Student: The target is a lipoprotein from Actinomycetes, possibly just one domain of it: MTYRAFVVSAVLAGGLAACASGGTGSPGASPGASADAQQALEIGRRFAQCGRDHGYPSFPDPVIDGTKLKYGDWGPEVQEQSRAVSEVPECKAIQDQLRALGDANAAPSAADLEKLKQFAQCLRDHGITGWPDPKADGSFPIIGTPLQADAKSDRSRAAQNACKQHWDRGFRVS

The starting binder is a 75-residue minibinder: SKKEKDYKLWEKFKDFQEENEFPFFVDNEPLLFMIFEDVLDGDFESLKMNGLSDSMIEKIKEFKEKSLKEIEEEN

This is the structural model for those sequences.
């Protein structure tokens, strides 16, 4: 899942929500990351079923292949069918729910900023020395520095992959 | 064919997106593909509504023009 979990921290006024949050004091990485992936899979299953109900009976359910969520093999035939399914009004409504998950401009939650800080530390620990902590908007201020070019190196991409446990989505630079 | 040309452009778009560190969709390929569909269709207003900056949209236009020329030259 490449989409950020949305912030739901504004209202803990129930009092019981604080206890529930504390009750899951185990690292929330699994539930948080699973929740985003699970939501995308649920929406994707509804989209796939809609396609099968509307003339595309072989359209596959979404799967996670390695770290990638895809409908089946996501080859050219599936991609062409996905376009056709998205033209069916009921199926388009489901696709719009998936698009809403992909709001790339959403401000990061405090929990997301913490994960991004851990990701930055992990990158530094894997040899990307000088990688900065994120700004409040969640972006890493590396534009105009040597790190901008180095971020695309094989060494840097290996470090990013090794640190996916902290942040498994894309990140912004500034 | 159009289908095969679109698929070749999609493969180049995935590389372009990673190279430019757009904040999208590294692990959700159907979601990235919806952005790609807007690129394919030239619907840059939808890209703006999804929060892409004008400078990102200009980079996407340059990518599309260059990549389509490369695909034509491969044929």

How does it sit?

Tutor: The structures and binding changes here are all computed, not measured. The binder's first helix lies against target residues W74 to E80, and the following loop pairs its backbone with the strand around target L69. The second helix sets hydrophobic side chains against target Y71, W74 and L98, while its acidic residues meet target R83 and R99. This design is our first template, the best so far, on which each mutant is built.

Student: What does F24→L/E37→K/L40→F do? Binder E37 forms a salt bridge with target R83, L40 grazes that arginine, and F24 grazes target G102.

Tutor: It is predicted to weaken binding greatly, and no reliable pose emerges. A lysine facing R83 would turn attraction into repulsion, though the three mutations cannot be separated.

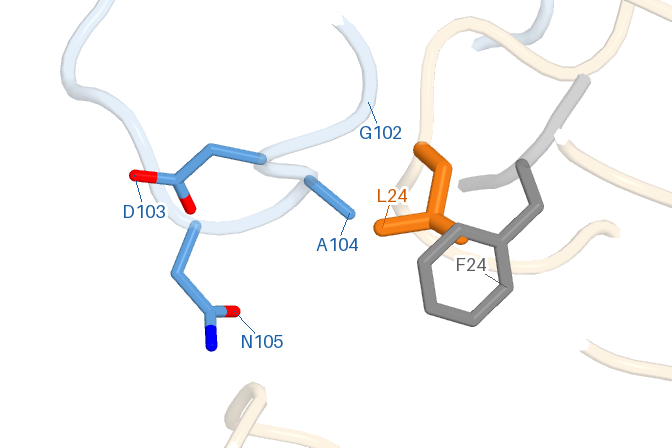
F24→L overlaid near target G102 to N105, with the old side chain gray, the new one orange and target residues blue. Each close-up shows one of several predicted models, with close polar atoms joined by dashes; the description keeps to bonds found in a majority of the models.

Student: And K3→R/E29→F/M34→A? K3 forms salt bridges with target E77 and E80. E29 bonds to the backbone of target L69 and rests on K70 and W74, while M34 lies against target Q95, L98 and R99.

Tutor: This is expected to be a much weaker binder, with no dependable placement. Alanine may leave a hollow at 34, and phenylalanine may crowd the strand.

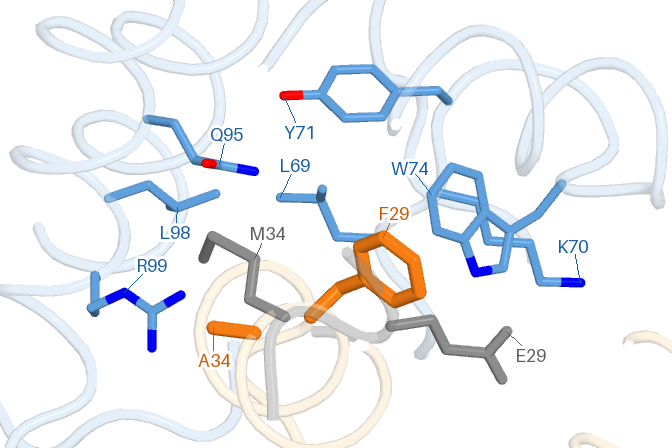
E29→F and M34→A overlaid near target L69 to Y71, W74, Q95, L98 and R99.

Student: What about F22→Y/D27→Y/L31→F? F22 has no lasting contact, D27 engages target T67, K68 and L69, and L31 leans on target L98 and R99.

Tutor: Predicted binding is sharply reduced, and the pose is uncertain. Losing the salt bridge to K68 or adding bulk at 31 could each contribute.

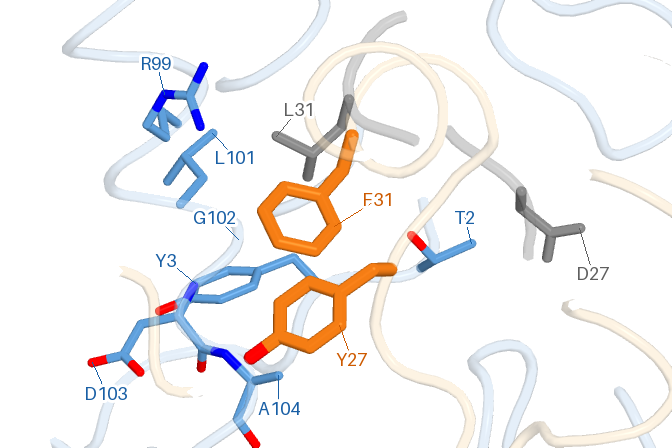
D27→Y and L31→F overlaid near target T2, Y3, R99 and L101 to A104.

Student: How about F25→G? That loop residue rests on target G102.

Tutor: The mutant is predicted to bind far more weakly, without a trustworthy pose. In this template, the ring may help hold the loop against the target.

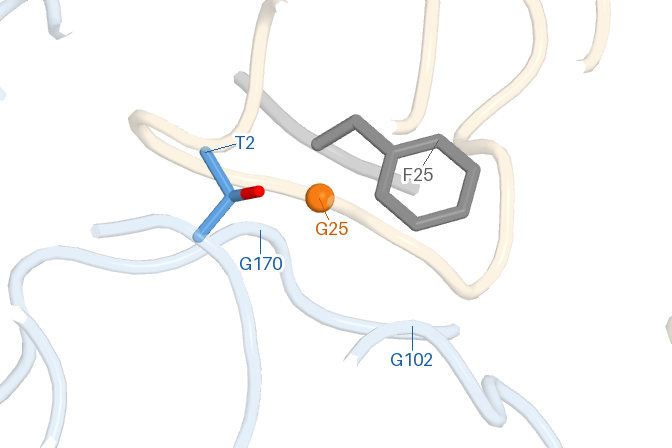
F25→G overlaid near target T2, G102 and G170.

Student: And P30→A? The proline nestles among target L69, K70, Y71 and W74.

Tutor: Predicted binding falls steeply, and no clear arrangement is found. Proline probably both fills this nonpolar patch and stiffens the start of the second helix, which alanine would do less well.

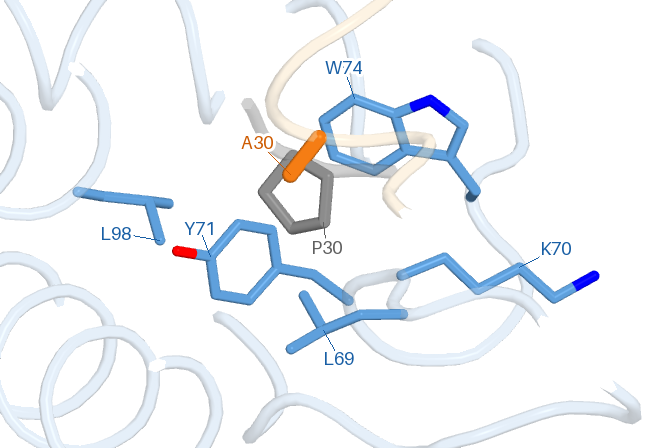
P30→A beside target L69, K70, Y71, W74 and L98.

Student: What happens with K3→A/F25→G/M34→L? K3 touches target P76, E77 and E80, F25 touches G102, and M34 touches Q95, L98 and R99.

Tutor: It is predicted to strengthen binding and becomes the template. The pose shifts: A3 only brushes the target, G25 makes no lasting contact, and L34 keeps methionine's partners. Binder D6 and Y7 gain hydrogen bonds to target Q79 and W74, while W10, V26 and D27 each lose a contact. F25→G alone was very unfavorable, so its effect evidently depends on context. The other mutations may support a placement that does without the ring, but neither can be credited individually.

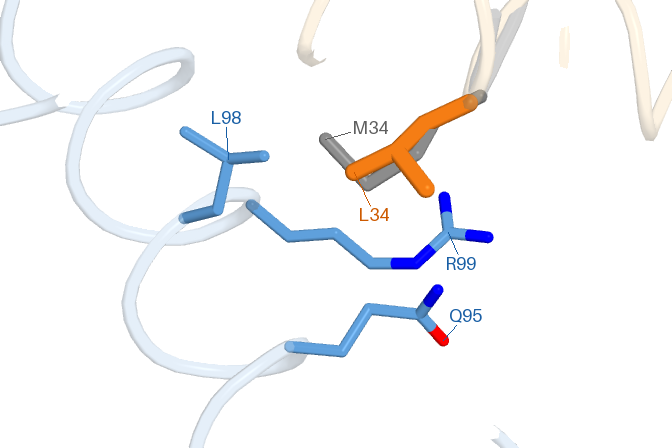
M34→L overlaid beside target Q95, L98 and R99.

Student: What about N50→F, in the third helix? The asparagine just brushes target D103 and R172.

Tutor: This mutant is predicted to bind more tightly, so it is carried forward. The pose moves, and F50 settles against target R99. An aromatic ring can lie along an arginine side chain, probably burying more surface than asparagine did.

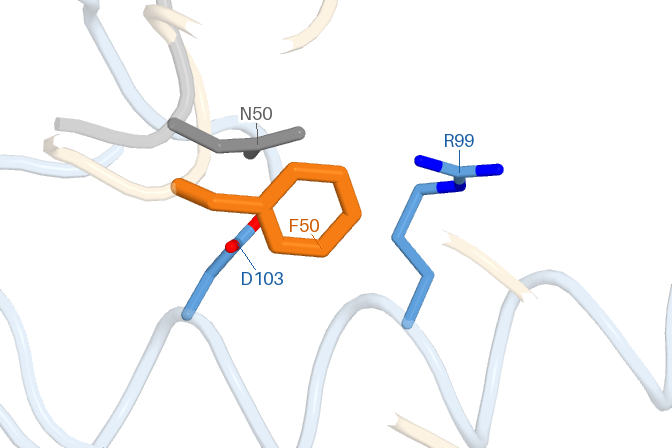
N50→F overlaid beside target R99 and D103.

Student: And P30→A/M49→I/L52→M? P30 now sits on target L69 and Y71, M49 skims target D103, and L52 has no regular partner.

Tutor: Predicted binding is reduced. I49 presses on D103 and bonds to the backbone of target A104, binder E18 gains a salt bridge to target K68, and M52 stays clear. But A30 keeps only Y71. That loss may outweigh the gains, consistent with P30→A alone.

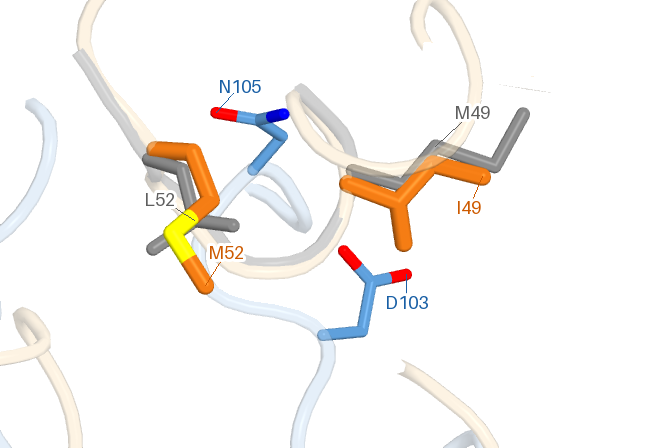
M49→I and L52→M overlaid near target D103 and N105.

Student: What does F22→Y do? F22 still has no stable contact.

Tutor: It is expected to give a weaker binder. Y22 finds no partner either, though the pose shifts, bringing binder E45 to target R157 and binder K48 to target F171. These contacts don't explain the decline.

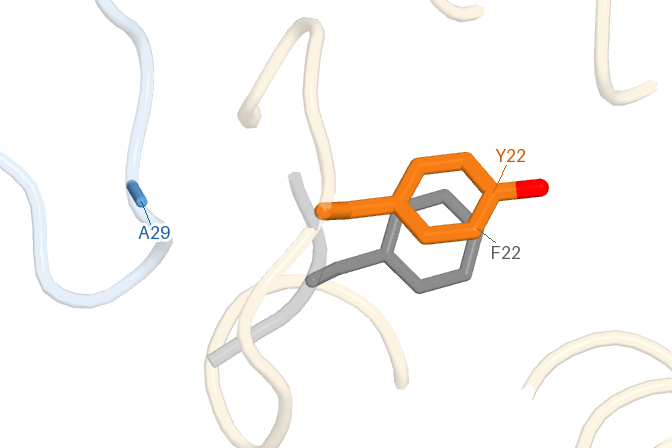
F22→Y near target A29.

Student: How about P23→V/E29→A/E45→K? P23 and E45 make no sustained contact. E29 lies on target K70 and Y71 and hydrogen-bonds to the backbones of L69 and Y71.

Tutor: The combination is predicted to weaken binding severely, leaving the pose unresolved. E29→A is the natural suspect, since alanine has neither glutamate's reach nor its hydrogen-bonding side chain, but it is not isolated.

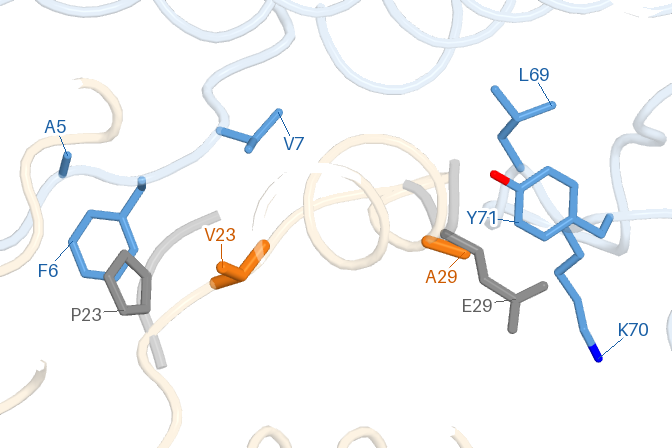
E29→A and P23→V overlaid near target A5 to V7 and L69 to Y71.

Student: And E18→Q/E29→R/D43→E? E18 skims target K68, E29 holds that same strand, and D43 has no steady partner.

Tutor: Predicted binding is again much reduced, with no credible placement. Arginine would put a positive charge beside target K70, which may be part of the cost.

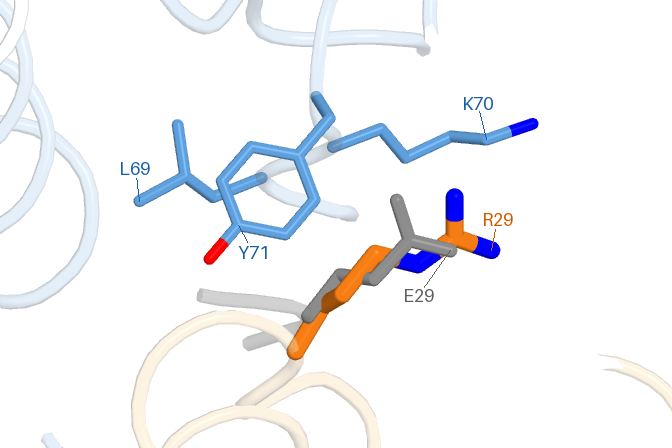
E29→R overlaid beside target L69, K70 and Y71.

Student: What about E37→D/D43→A/E45→D? Of these, only E37 has a steady contact, its salt bridge to target R83.

Tutor: The mutant is expected to be a far weaker binder, and its pose is undetermined. Aspartate keeps the charge but may be too short for R83. The other two mutations could also disturb the binder's fold.

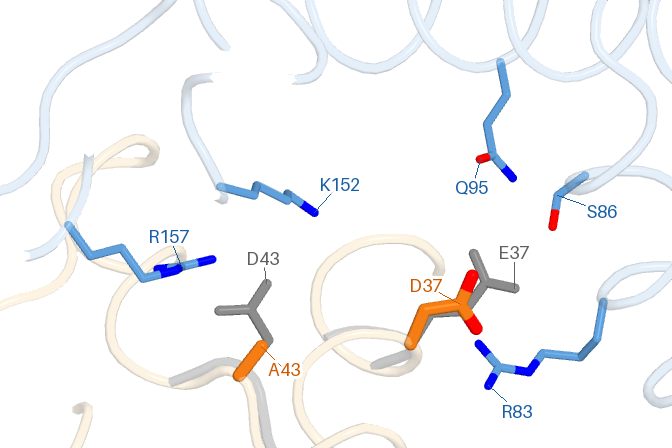
E37→D and D43→A overlaid near target R83, S86, Q95, K152 and R157.

Student: And A3→Y/F24→L/E29→M? A3 rests on target E80, F24 has no persistent contact, and E29 sits along target L69 to Y71.

Tutor: It is predicted to bind much more weakly, with no convincing pose. Methionine offers length without a carboxylate. Each replacement of E29 so far accompanies a large loss, though always alongside other mutations.

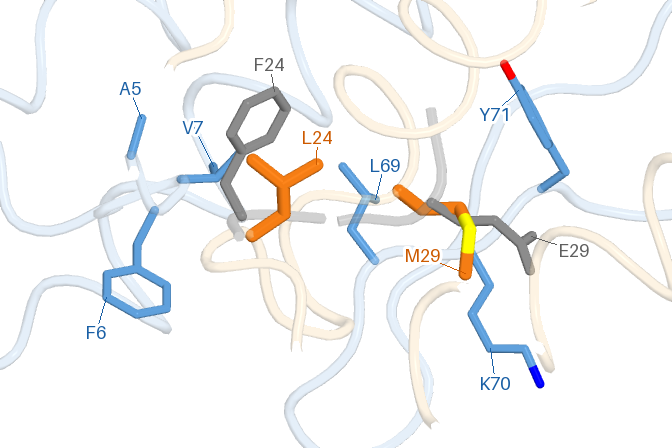
E29→M and F24→L overlaid near target A5 to V7 and L69 to Y71.

Student: What does D27→M/P30→Y/E37→Y do? D27 contacts target K68 and L69, P30 contacts L69 and Y71, and E37 pairs with R83.

Tutor: Predicted binding is greatly reduced. In a shifted pose, Y30 reaches target L98 as well, and Y37 hydrogen-bonds to S82 and R83. However, the salt bridge is gone and M27 only grazes K68. Binder E29 loses its bond to target Y71, and binder L34 leaves L98. The larger rings seem to gain contacts by displacing their neighbors.

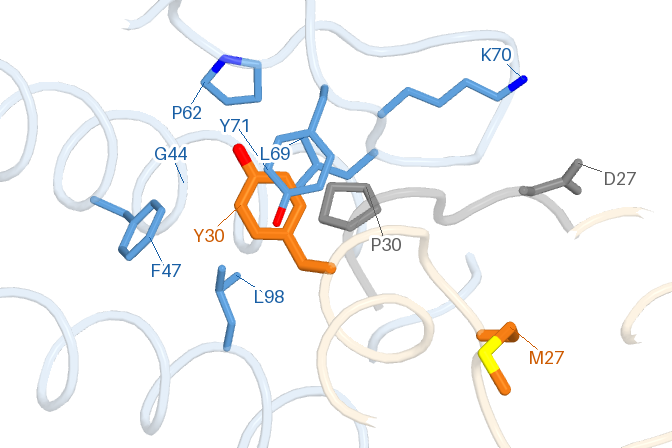
P30→Y and D27→M near target F47, P62, L69 to Y71 and L98.

Student: How about D27→G? The aspartate lies against target K68 and pairs with the backbone of L69.

Tutor: That is predicted to weaken binding markedly, and no firm pose remains. Glycine can still make backbone bonds, so the likelier cost is the missing acidic side chain or a floppier loop.

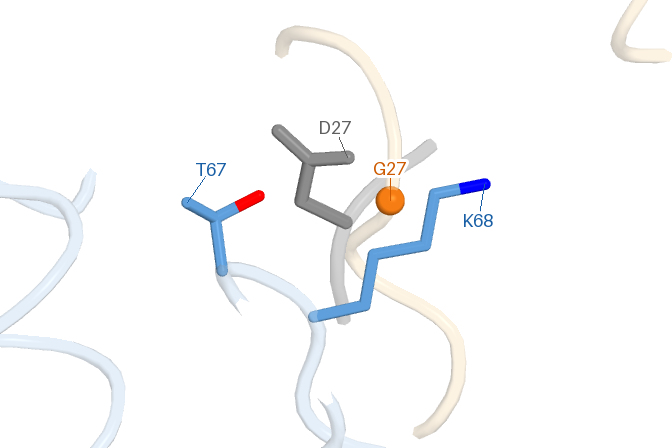
D27→G overlaid beside target T67 and K68.

Student: And P23→E? This proline, late in the first helix, has no consistent contact.

Tutor: Predicted binding is improved, making this the template. The pose shifts, and E23 lies against target I143. Binder F22 now meets target A151 and K152, and binder E19 hydrogen-bonds to K152, while D27 gives up K68 and L69. Removing proline's constraint may let this segment reach a second patch, where target lysine and arginine residues could suit an acid.

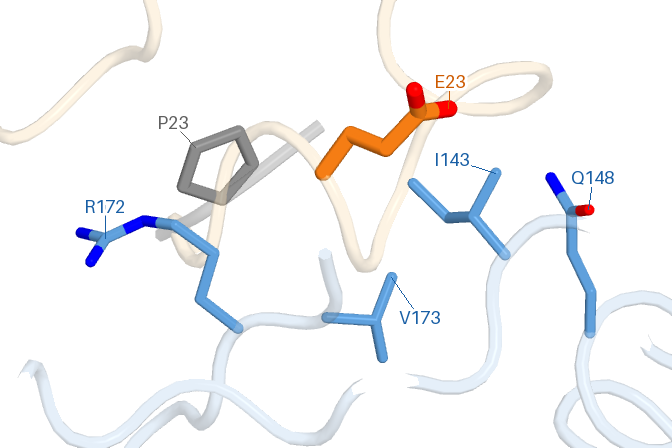
P23→E overlaid near target I143, Q148, R172 and V173.

Student: What about F24→L by itself? F24 now lightly touches target R172.

Tutor: The mutant is predicted to bind more weakly. L24 has no steady contact, although binder Y7 gains a bond to target W74 and binder D27 moves away from the like charge of target D36. The contacts explain little, so perhaps the ring supports the binder's own shape.

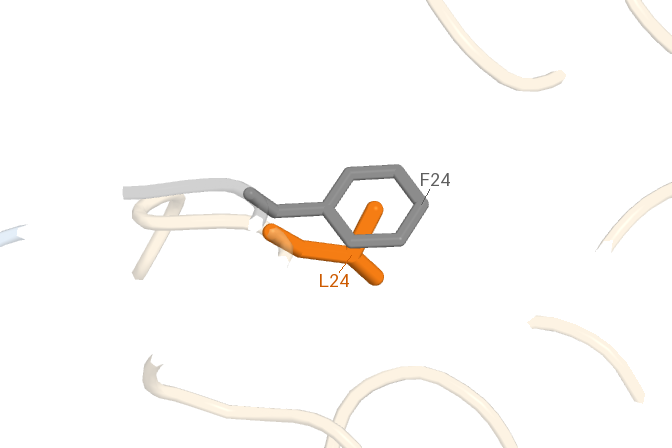
F24→L, with no target residue close enough to be drawn.

Student: And F50→E? F50 lies across target R99 and G102.

Tutor: This is expected to be a much weaker binder. E50 forms a salt bridge with R99 and a backbone bond with target A104, but the ring's packing is lost, and binder F22 trades target V173 for Q160. Together with N50→F, this suggests that broad nonpolar surface matters more here than charge pairing.

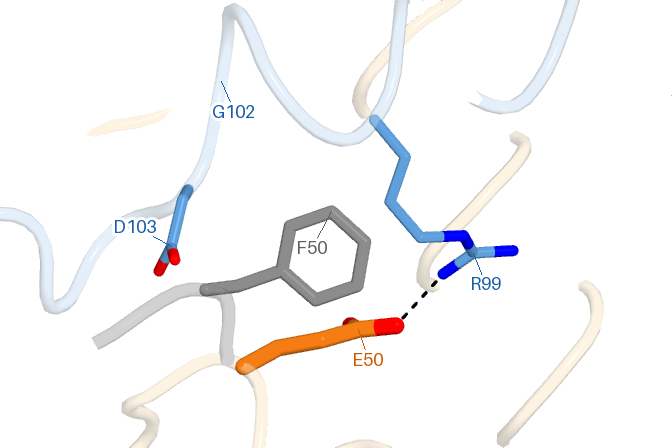
F50→E beside target R99, G102 and D103.

Student: Which design comes out best overall?

Tutor: The one carrying K3→A/P23→E/F25→G/M34→L/N50→F. It has a confidently modelled interface and is predicted to bind far more tightly than the start: SKAEKDYKLWEKFKDFQEENEFEFGVDNEPLLFLIFEDVLDGDFESLKMFGLSDSMIEKIKEFKEKSLKEIEEEN

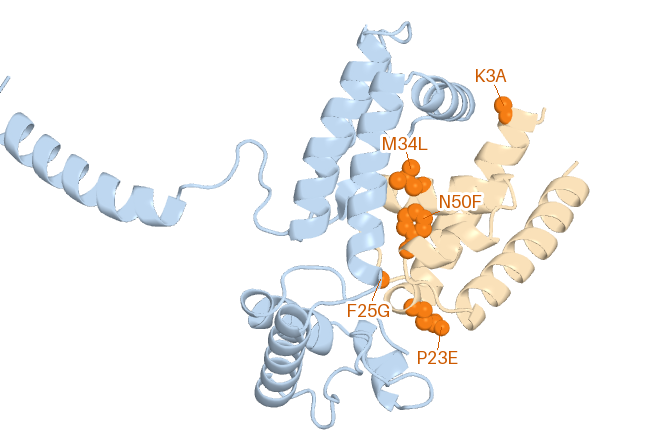
The final complex, with the target pale blue, the binder pale orange and side chains that differ from the start as orange spheres.

Student: So what does this target want from a binder?

Tutor: The predictions favor a hydrophobic center flanked by acids. Binder P30 fits target L69 and Y71, aromatic Y7 and F33 cover target W74 and Q79, and L34 meets target L98. An aromatic ring at binder position 50 suits target R99 and G102. Binder E37 and D41 pair with target R83, D38 with R99, and E29 holds the strand around K70. Glutamate at binder position 23 is preferred to proline, with neighboring F22 lying on target A151, K152, F171 and V173.

They disfavor alanine at binder position 30, glycine at 27, tyrosine at 22, leucine at 24 and glutamate at 50. Replacing E29 or E37 also looks costly, though that evidence comes only from combined mutations. Each preference belongs to the template it was tested in, and as F25→G shows, the outcome can change with the accompanying mutations.